# Side-chain recognition between an antibody Fv and zebrafish TBCCD1

The target is TBCC domain-containing protein 1 (tbccd1) from Danio rerio.

Target sequence: PPGSRLVLMSQVCKQTLAKDSEKLNDVNIKLHRCSEAFIYLLSPLWSVTLDKCRNSTLVLGPVRTSVHIQSCENVRVVCVAGRLTIGGSFNCTIHSLTPTRPLLLPGNASLTLGPFHTQYPTLEDHMASAGLAVVPNLWNQPLLFGV

Starting Fv, with its heavy chain (HC) and light chain (LC) each numbered sequentially: VH: QVQLVQSGAEVKKPGASVKVSCKASGYTFSRYVINWMRQAPGQGLEWMGWISPIIDTERYADKFQGRVTFTLDTSISTAYMELSRLRSDDTAVYYCARDYGFKFEFDYWGQGTLVTVSS VL: DVVMTQSPLSLPVTLGQPASISCRSSQSLVQVDGKTYLHWYLQKPGQSPQLLIYKVSNRDSGVPDRFSGSGSGTDFTLKISRVEAEDVGVYYCMQGSEYPYTFGQGTKLEIK

The predicted pose of the binder on its target:
């Protein structure tokens, strides 16, 4: 069933990883302690958590529910997501398409938010699969909570 | 027919720069990463780096960092490699090659571009 | 850096006979996805390299079944069951597991 599986990617270091398999459809992804990595997950996903990742680039297919970025440093994230939450993160750049206001929790410094600007051939189909077709982009309207 | 066509041979002096083009046809340019390799005369292959059309990201081998720049023009399905501060040991044939999804399974290569750096 | 060491560097072979090329890596080529990113390329005289075998043992499209790859860990082998004239060229192993990505020195196969 959608959202019932978790794929943990831990301590990916100095590797470039790209997956676009239907086996990732509607999967929860956790990226943990990745460093110097380039990670492309070009499938419609259920949720994504980035925790304690450093010096890495993440490019995600559309995420139905939420992308959580916590305790990351020098990370670039490109995503389409239902919700976006960022906390405890330093010197990170997030390019997003999200129909809800990005939530900025305490502990962030030197964040850069920008609009989603990536294109790949199956993107529109993946956005439809994630329920994110034809939605407004609120990337530039963050909500500060507890700051 | 997948095809990668590179620009013609170049002769340069030490200290100059060279920019090699790689025009792709016969496939969806945005689905594949472009890698650059070189091969000095009588020598083996050396990986220089990659550039991804999906987003504006690239990675260079450390020995070329600061001297090489990869760019794309997606409107004409063309990749470029510019190497600056040329030295005589940069004399080589430079190749572009495509790679689906960072597998480094280079199924199509350009024909190569000879760059000669003569002092 | 991961060092890829090929042997032999020169391989003269009689037409119709088998050939074998060894490639050794200085560390495991298994990525986090459990797959081994060891590939073989052939560069025929005057041509660009072409993909022959990917991920240890998978033949690329159009590659004859007389070519086979095997190995695990750090030791890999490319075999040609019956060498033909068109097989002349330089064979390179290549690792796609860890930055920076590296090739072996090449093995020149010649008909004697």
């Amino acid at each position: 069933p959608p959202g019932s599986r978790l794929v943990l990617m831990s301590q990916v270091c100095k590797q470039t990883l790209a997956k676009d398999s239907e086996k990732l459809n509607d999967v929860n992804i956790k990226l943990h302690r990745c460093s110097e990595a380039f990670i492309y997950l070009l499938s419609p996903l259920w949720s994504v958590t980035l925790d304690k990742c450093r010096n890495s680039t993440l490019v995600l297919g559309p995420v139905r529910t939420s992308v959580h970025i916590q305790s990351c440093e020098n990370v670039r994230v490109v995503c389409v997501a239902g919700r976006l939450t960022i906390g405890g993160s330093f010197n990170c750049t997030i390019h997003s398409l999200t129909p809800t206001r990005p939530l900025l929790l305490p502990g962030n410094a030197s964040l850069t938010l920008g609009p989603f600007h990536t294109q790949y051939p199956t993107l529109e189909d993946h956005m439809a699969s994630a329920g994110l077709a034809v939605v407004p982009n609120l990337w530039n309207q963050p909500l500060l909570f507890g700051v | 027919q997948v095809q990668l066509v590179q620009s013609g041979a170049e002769v340069k002096k030490p200290g100059a720069s060279v920019k090699v083009s790689c025009k792709a046809s016969g496939y969806t340019f945005s689905r594949y990463v472009i890698n650059w390799m070189r091969q000095a005369p009588g020598q083996g292959l050396e990986w220089m780096g990659w550039i991804s059309p999906i987003i504006d990201t690239e990675r260079y081998a450390d020995k070329f960092q600061g001297r090489v720049t990869f760019t794309l023009d997606t409107s004409i399905s063309t990749a470029y490699m510019e190497l600056s501060r040329l030295r005589s040991d940069d004399t080589a044939v430079y190749y572009c090659a495509r790679d689906y999804g960072f597998k480094f399974e280079f199924d199509y290569w350009g024909q190569g571009t000879l760059v000669t750096v003569s002092s | 850096d991961v060092v890829m060491t090929q042997s032999p560097l020169s391989l003269p072979v009689t037409l119709g006979q088998p050939a074998s090329i060894s490639c050794r890596s200085s560390q495991s080529l298994v990525q986090v996805d459990g797959k081994t990113y060891l590939h073989w390329y052939l560069q025929k005289p005057g041509q660009s390299p072409q993909l022959l075998i990917y991920k240890v043992s998978n033949r690329d499209s159009g590659v004859p079944d007389r070519f086979s790859g095997s190995g695990s860990g750090t030791d890999f082998t490319l075999k040609i069951s019956r060498v033909e004239a068109e097989d002349v060229g330089v064979y390179y192993c290549m690792q796609g597991s860890e930055y920076p990505y590296t090739f072996g020195q090449g093995t020149k196969l010649e008909i004697k």

All structures and binding effects described here are computed predictions that only experiments could confirm.

1. HC T57Y, in CDR-H2, is predicted to weaken binding relative to the starting design. The threonine hydrogen-bonds to target Y40, whereas the tyrosine design cannot be placed reliably on the target. Both side chains carry a hydroxyl, but tyrosine holds it much farther from the backbone, probably too far out to keep this bond. The starting design remains the current lead.

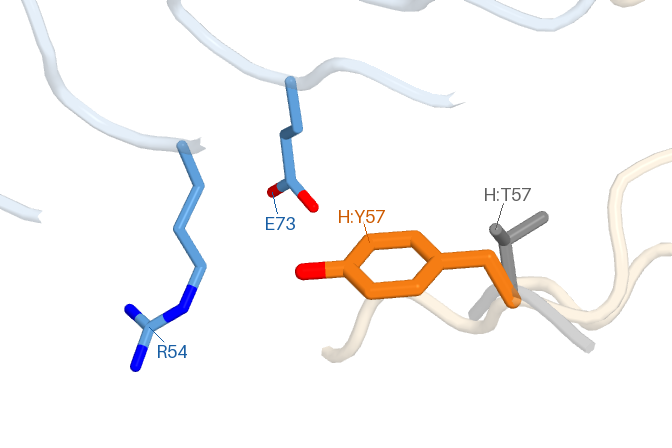
HC T57Y near target R54 and E73, with the old binder laid onto the new pose, the old side chain in gray, the new one in orange and target residues in blue. Dashes in these pictures mark polar contacts in a single prediction; some don't hold up in repeat predictions, and the text doesn't count them.

2. With LC Q31F/Y101D, the Fv is less likely to bind, by the model. In the current lead, LC Q31 of CDR-L1 rests against target Q15, and LC Y101 of CDR-L3 hydrogen-bonds to target T16. The new design has no dependable binding geometry. Losing the polar amide or replacing the long phenol with a short carboxylate could each be responsible, and neither substitution is kept.

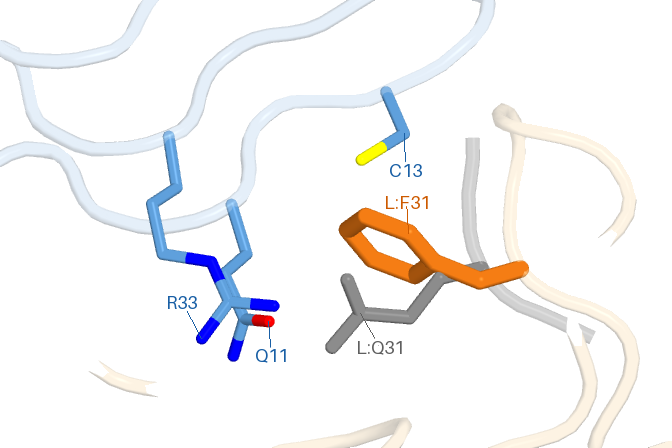
LC Q31F near target Q11, C13 and R33, with the old binder superimposed on the new pose.

3. HC F104W/LC Q31H makes the modelled interaction stronger. HC F104, in CDR-H3, has no persistent target contact, but the larger tryptophan reaches target T16. LC H31 keeps the glutamine's packing against target Q15, extends it to L17, and hydrogen-bonds to target Q15 and the T16 backbone. Nearby, the LC S97 backbone bonds to target Q15, and LC Y99 engages target Q15 and T16. These gains appear to outweigh the loss of the hydrogen bond from HC Y100 to target D20 and the salt bridge from LC D33 to target K19. The credit cannot be divided between the substitutions, and both pass into the current lead.

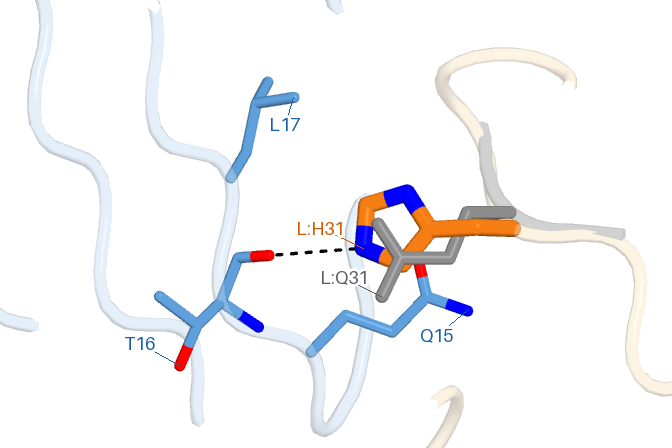
LC Q31H with target Q15, T16 and L17.

4. The modelled interface deteriorates sharply with LC H31K/S97L. In the current lead, both positions hydrogen-bond to target Q15, and the histidine also holds the target T16 backbone. After substitution, no credible bound arrangement emerges. A flexible, charged lysine may be a poor stand-in for the compact ring, or leucine may crowd its neighbors. The pair is discarded.

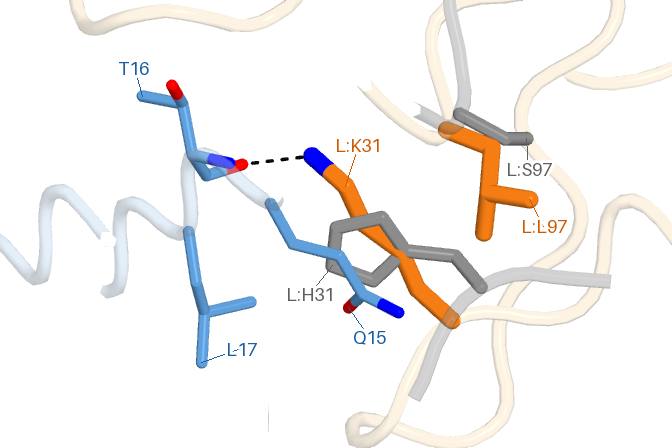
LC H31K/S97L with target Q15, T16 and L17.

5. LC H31Y alone is predicted to weaken binding greatly. The histidine's contacts along target Q15, T16 and L17 give way to an uncertain placement of the whole Fv. Tyrosine is also aromatic and capable of hydrogen bonding, so the result suggests that the site depends on the smaller ring of histidine and the position of its nitrogens. LC H31 stays.

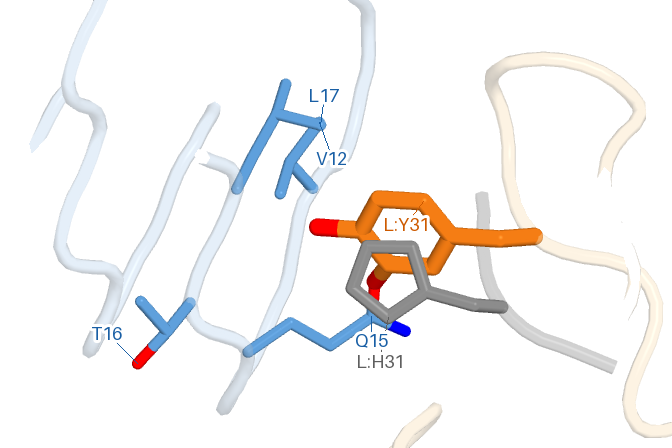
LC H31Y beside target V12, Q15, T16 and L17.

6. LC D33N, in CDR-L1, leaves the design far less likely to bind, by the model. The aspartate only grazes target L17 and K19, yet the asparagine design finds no well-defined position. Such light contacts do not explain so large an effect. Because the substitution preserves shape and removes charge, longer-range attraction to target K19 is one possible factor. The current lead keeps its aspartate.

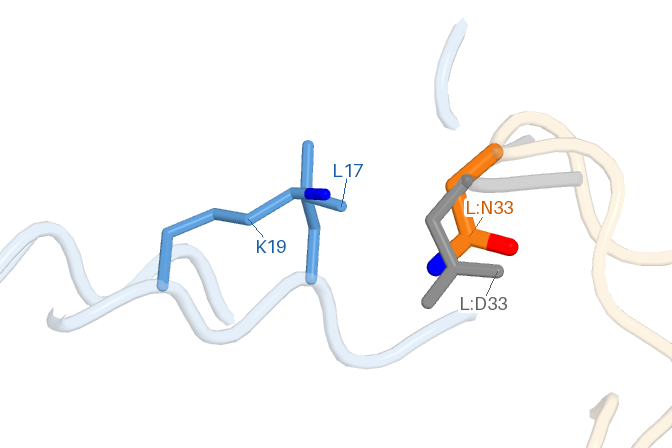
LC D33N with target L17 and K19.

7. With HC R59K/LC S97T, the modelled interface improves. In the current lead, HC R59 lies against target F38 and hydrogen-bonds to the target E36 backbone; lysine retains only the packing. At LC 97, the backbone hydrogen bond to target Q15 gives way to marginal contact with target K14 and Q15. The contacts therefore do not account for the gain, nor can it be assigned to either substitution. This design becomes the current lead.

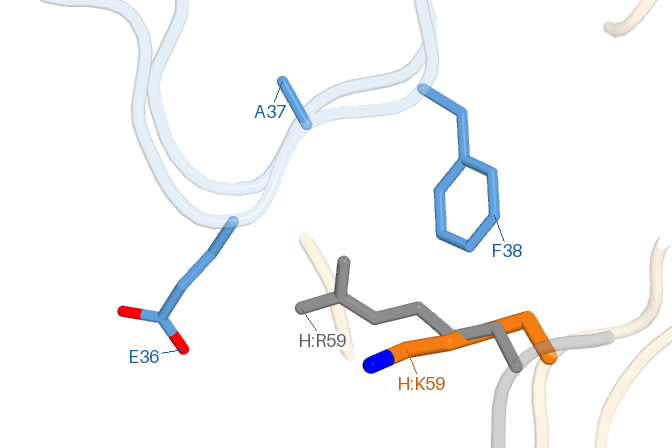
HC R59K with target E36, A37 and F38.

8. The modelled interaction gets weaker with LC Y99V, in CDR-L3. Valine preserves the main-chain hydrogen bond and packing with target K14, but loses the tyrosine's packing against target Q15 and F38 and its hydrogen bond to target T16. A new contact between LC V32 and target Q15 does not compensate. Valine seems too short to bridge these parts of the target, and tyrosine is retained.

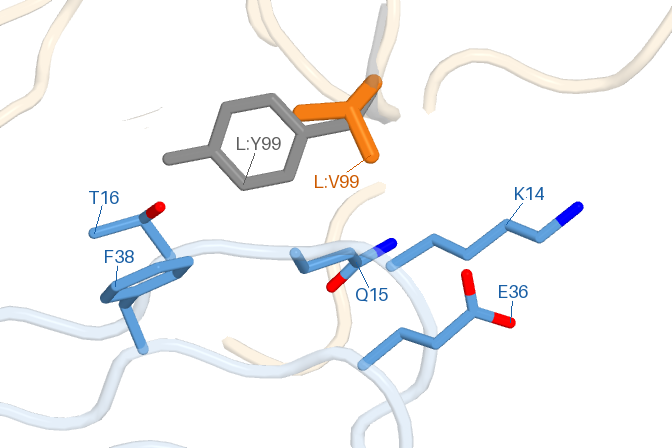
LC Y99V among target K14, Q15, T16, E36 and F38.

9. LC V32Y, in CDR-L1, leaves predicted binding essentially unchanged. Like valine, tyrosine touches target V12 and bonds through its backbone to target Q15. It adds packing with target L17 and a hydrogen bond to the target S10 backbone, while HC T57 comes against target R76. However, LC H31 loses its hydrogen bond to target Q15, and HC F102 loses contact with target A18. Gains and losses plausibly cancel, and the current lead stands.

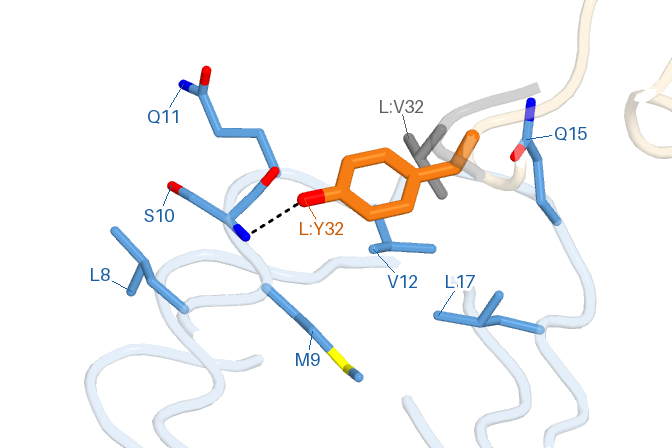
LC V32Y with target residues including S10, V12, Q15 and L17.

10. LC V32I is predicted to weaken binding. Isoleucine repeats valine's packing with target V12 and its backbone hydrogen bond to target Q15, so the extra carbon reaches no new partner. Meanwhile, LC K35 comes close to target K19. Repulsion between these positive charges may explain the decline, and the substitution is dropped.

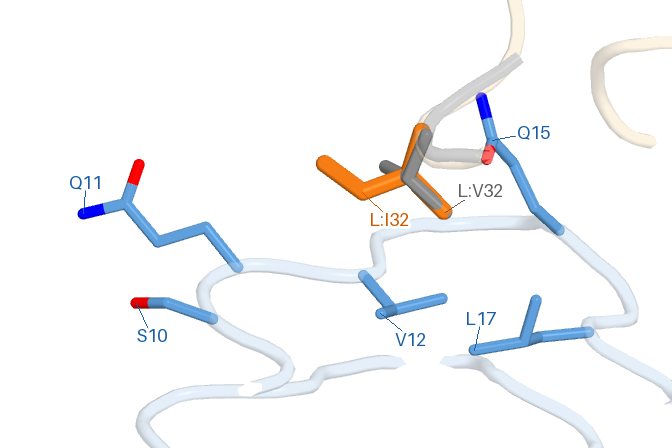
LC V32I with target S10, Q11, V12, Q15 and L17.

11. With LC V32F, the modelled interaction gets slightly stronger. The backbone hydrogen bond to target Q15 persists, and packing spreads from target V12 to include M9 and L17. A broad, nonpolar ring appears to cover this hydrophobic patch better than valine or isoleucine. Tyrosine has similar reach without a net gain, perhaps because its hydroxyl seats the ring differently. LC F32 joins the current lead.

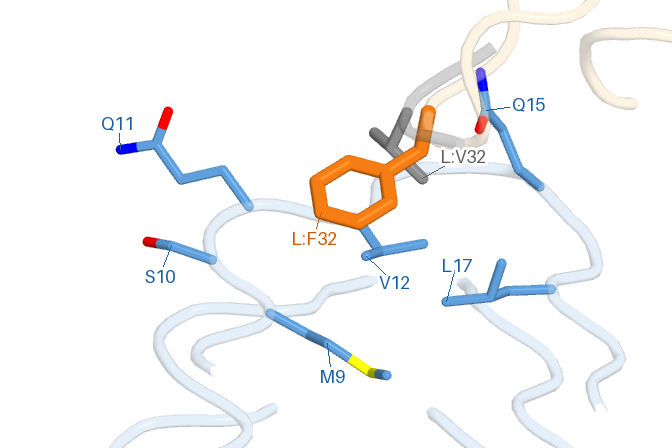
LC V32F with target residues including M9, V12, Q15 and L17.

12. HC W50S, in CDR-H2, causes the modelled interface to deteriorate. Tryptophan lies against target F38, whereas serine makes no lasting target contact. LC Y99 also exchanges its contacts with target Q15, T16 and F38 for ones with target E36, and LC Y101 takes up a hydrogen bond to target T16. The indole may thus both cover target F38 and help position LC Y99. The current lead is unchanged.

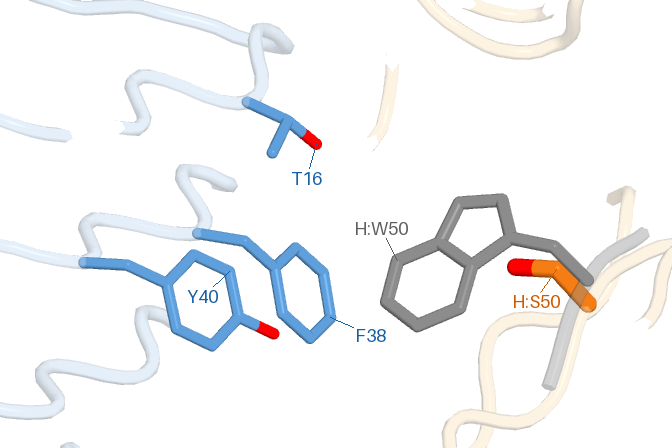
HC W50S with target T16, F38 and Y40.

13. The LC H31F design is much less likely to bind, by the model. Histidine fits against target Q15 and L17 and hydrogen-bonds to the target T16 backbone; with phenylalanine, the mode of binding is unresolved. A phenyl ring cannot make that bond. Together with the tyrosine result, this points to a need for a precisely placed polar atom, and histidine is kept.

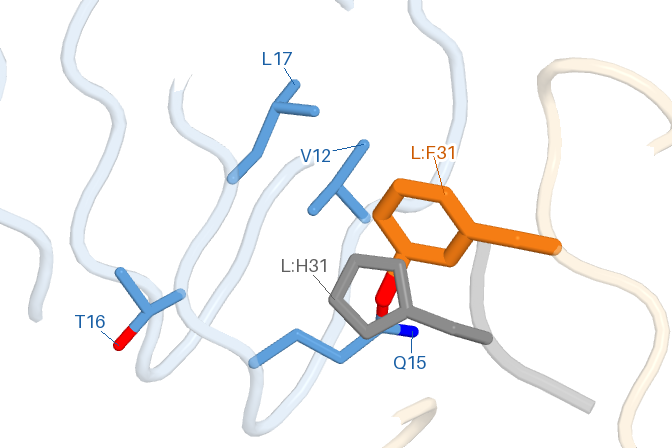
LC H31F beside target V12, Q15, T16 and L17.

14. LC Y99S probably makes the modelled interaction weaker. Serine keeps the main-chain hydrogen bond with target K14 but none of the tyrosine's other contacts with target K14, Q15, T16 and F38. LC H31 also loses touch with target L17. Elsewhere, HC R31 gains a salt bridge to target D20, and HC I54 and I55 meet target L42 and V78, respectively. These additions seem insufficient to replace the ring, in keeping with the valine result, and serine is not adopted.

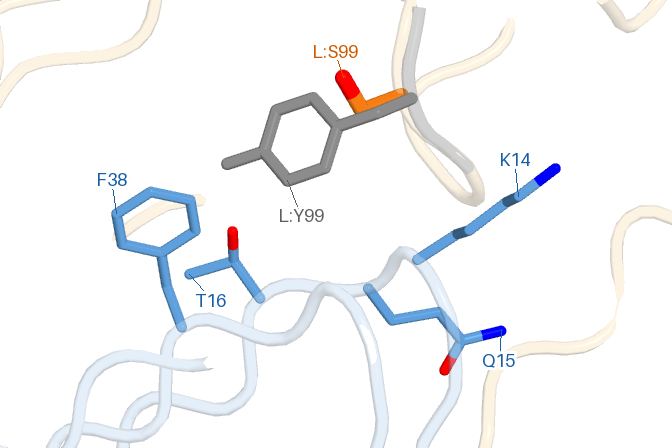
LC Y99S with target K14, Q15, T16 and F38.

The best design overall is design 11, which carries HC R59K/F104W and LC Q31H/V32F/S97T. It is predicted to bind far better than the starting Fv, although confidence in its modelled interface is moderate.

Final sequence: VH: QVQLVQSGAEVKKPGASVKVSCKASGYTFSRYVINWMRQAPGQGLEWMGWISPIIDTEKYADKFQGRVTFTLDTSISTAYMELSRLRSDDTAVYYCARDYGFKWEFDYWGQGTLVTVSS VL: DVVMTQSPLSLPVTLGQPASISCRSSQSLVHFDGKTYLHWYLQKPGQSPQLLIYKVSNRDSGVPDRFSGSGSGTDFTLKISRVEAEDVGVYYCMQGTEYPYTFGQGTKLEIK

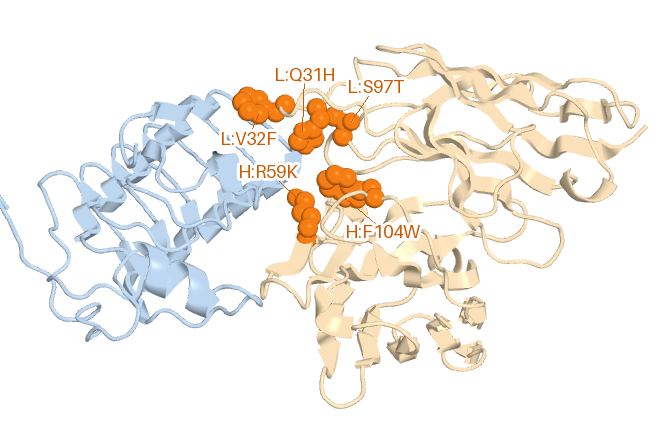
The whole final complex, with the target in pale blue, the binder in pale orange and the side chains that differ from the start as orange spheres.

The predictions favor a binder that closely follows the target from K14 to L17. Histidine suits LC 31, where it combines packing with a hydrogen bond to the target backbone. Tyrosine suits LC 99, where it links this segment to target F38. HC F102 and W104 lie against target T16, and LC E98 against target K14. At LC 32, phenylalanine offers a small advantage over valine on the hydrophobic patch of target M9, V12 and L17.

Around target F38 and Y40, the favored design has a large aromatic side chain at HC 50, a lysine at HC 59 that also meets target F38, and a short hydroxyl-bearing residue at HC 57 that bonds to target Y40. The nonpolar HC I55 contacts target Y40, V59, T118 and Y120, though no alternative is tested there. HC K59, HC W104 and LC T97 are supported only as members of paired substitutions.

The predictions disfavor larger rings at LC 31, tyrosine at HC 57, small side chains at HC 50 or LC 99, and isoleucine at LC 32. They also argue against neutralizing LC D33, despite how little it touches the target.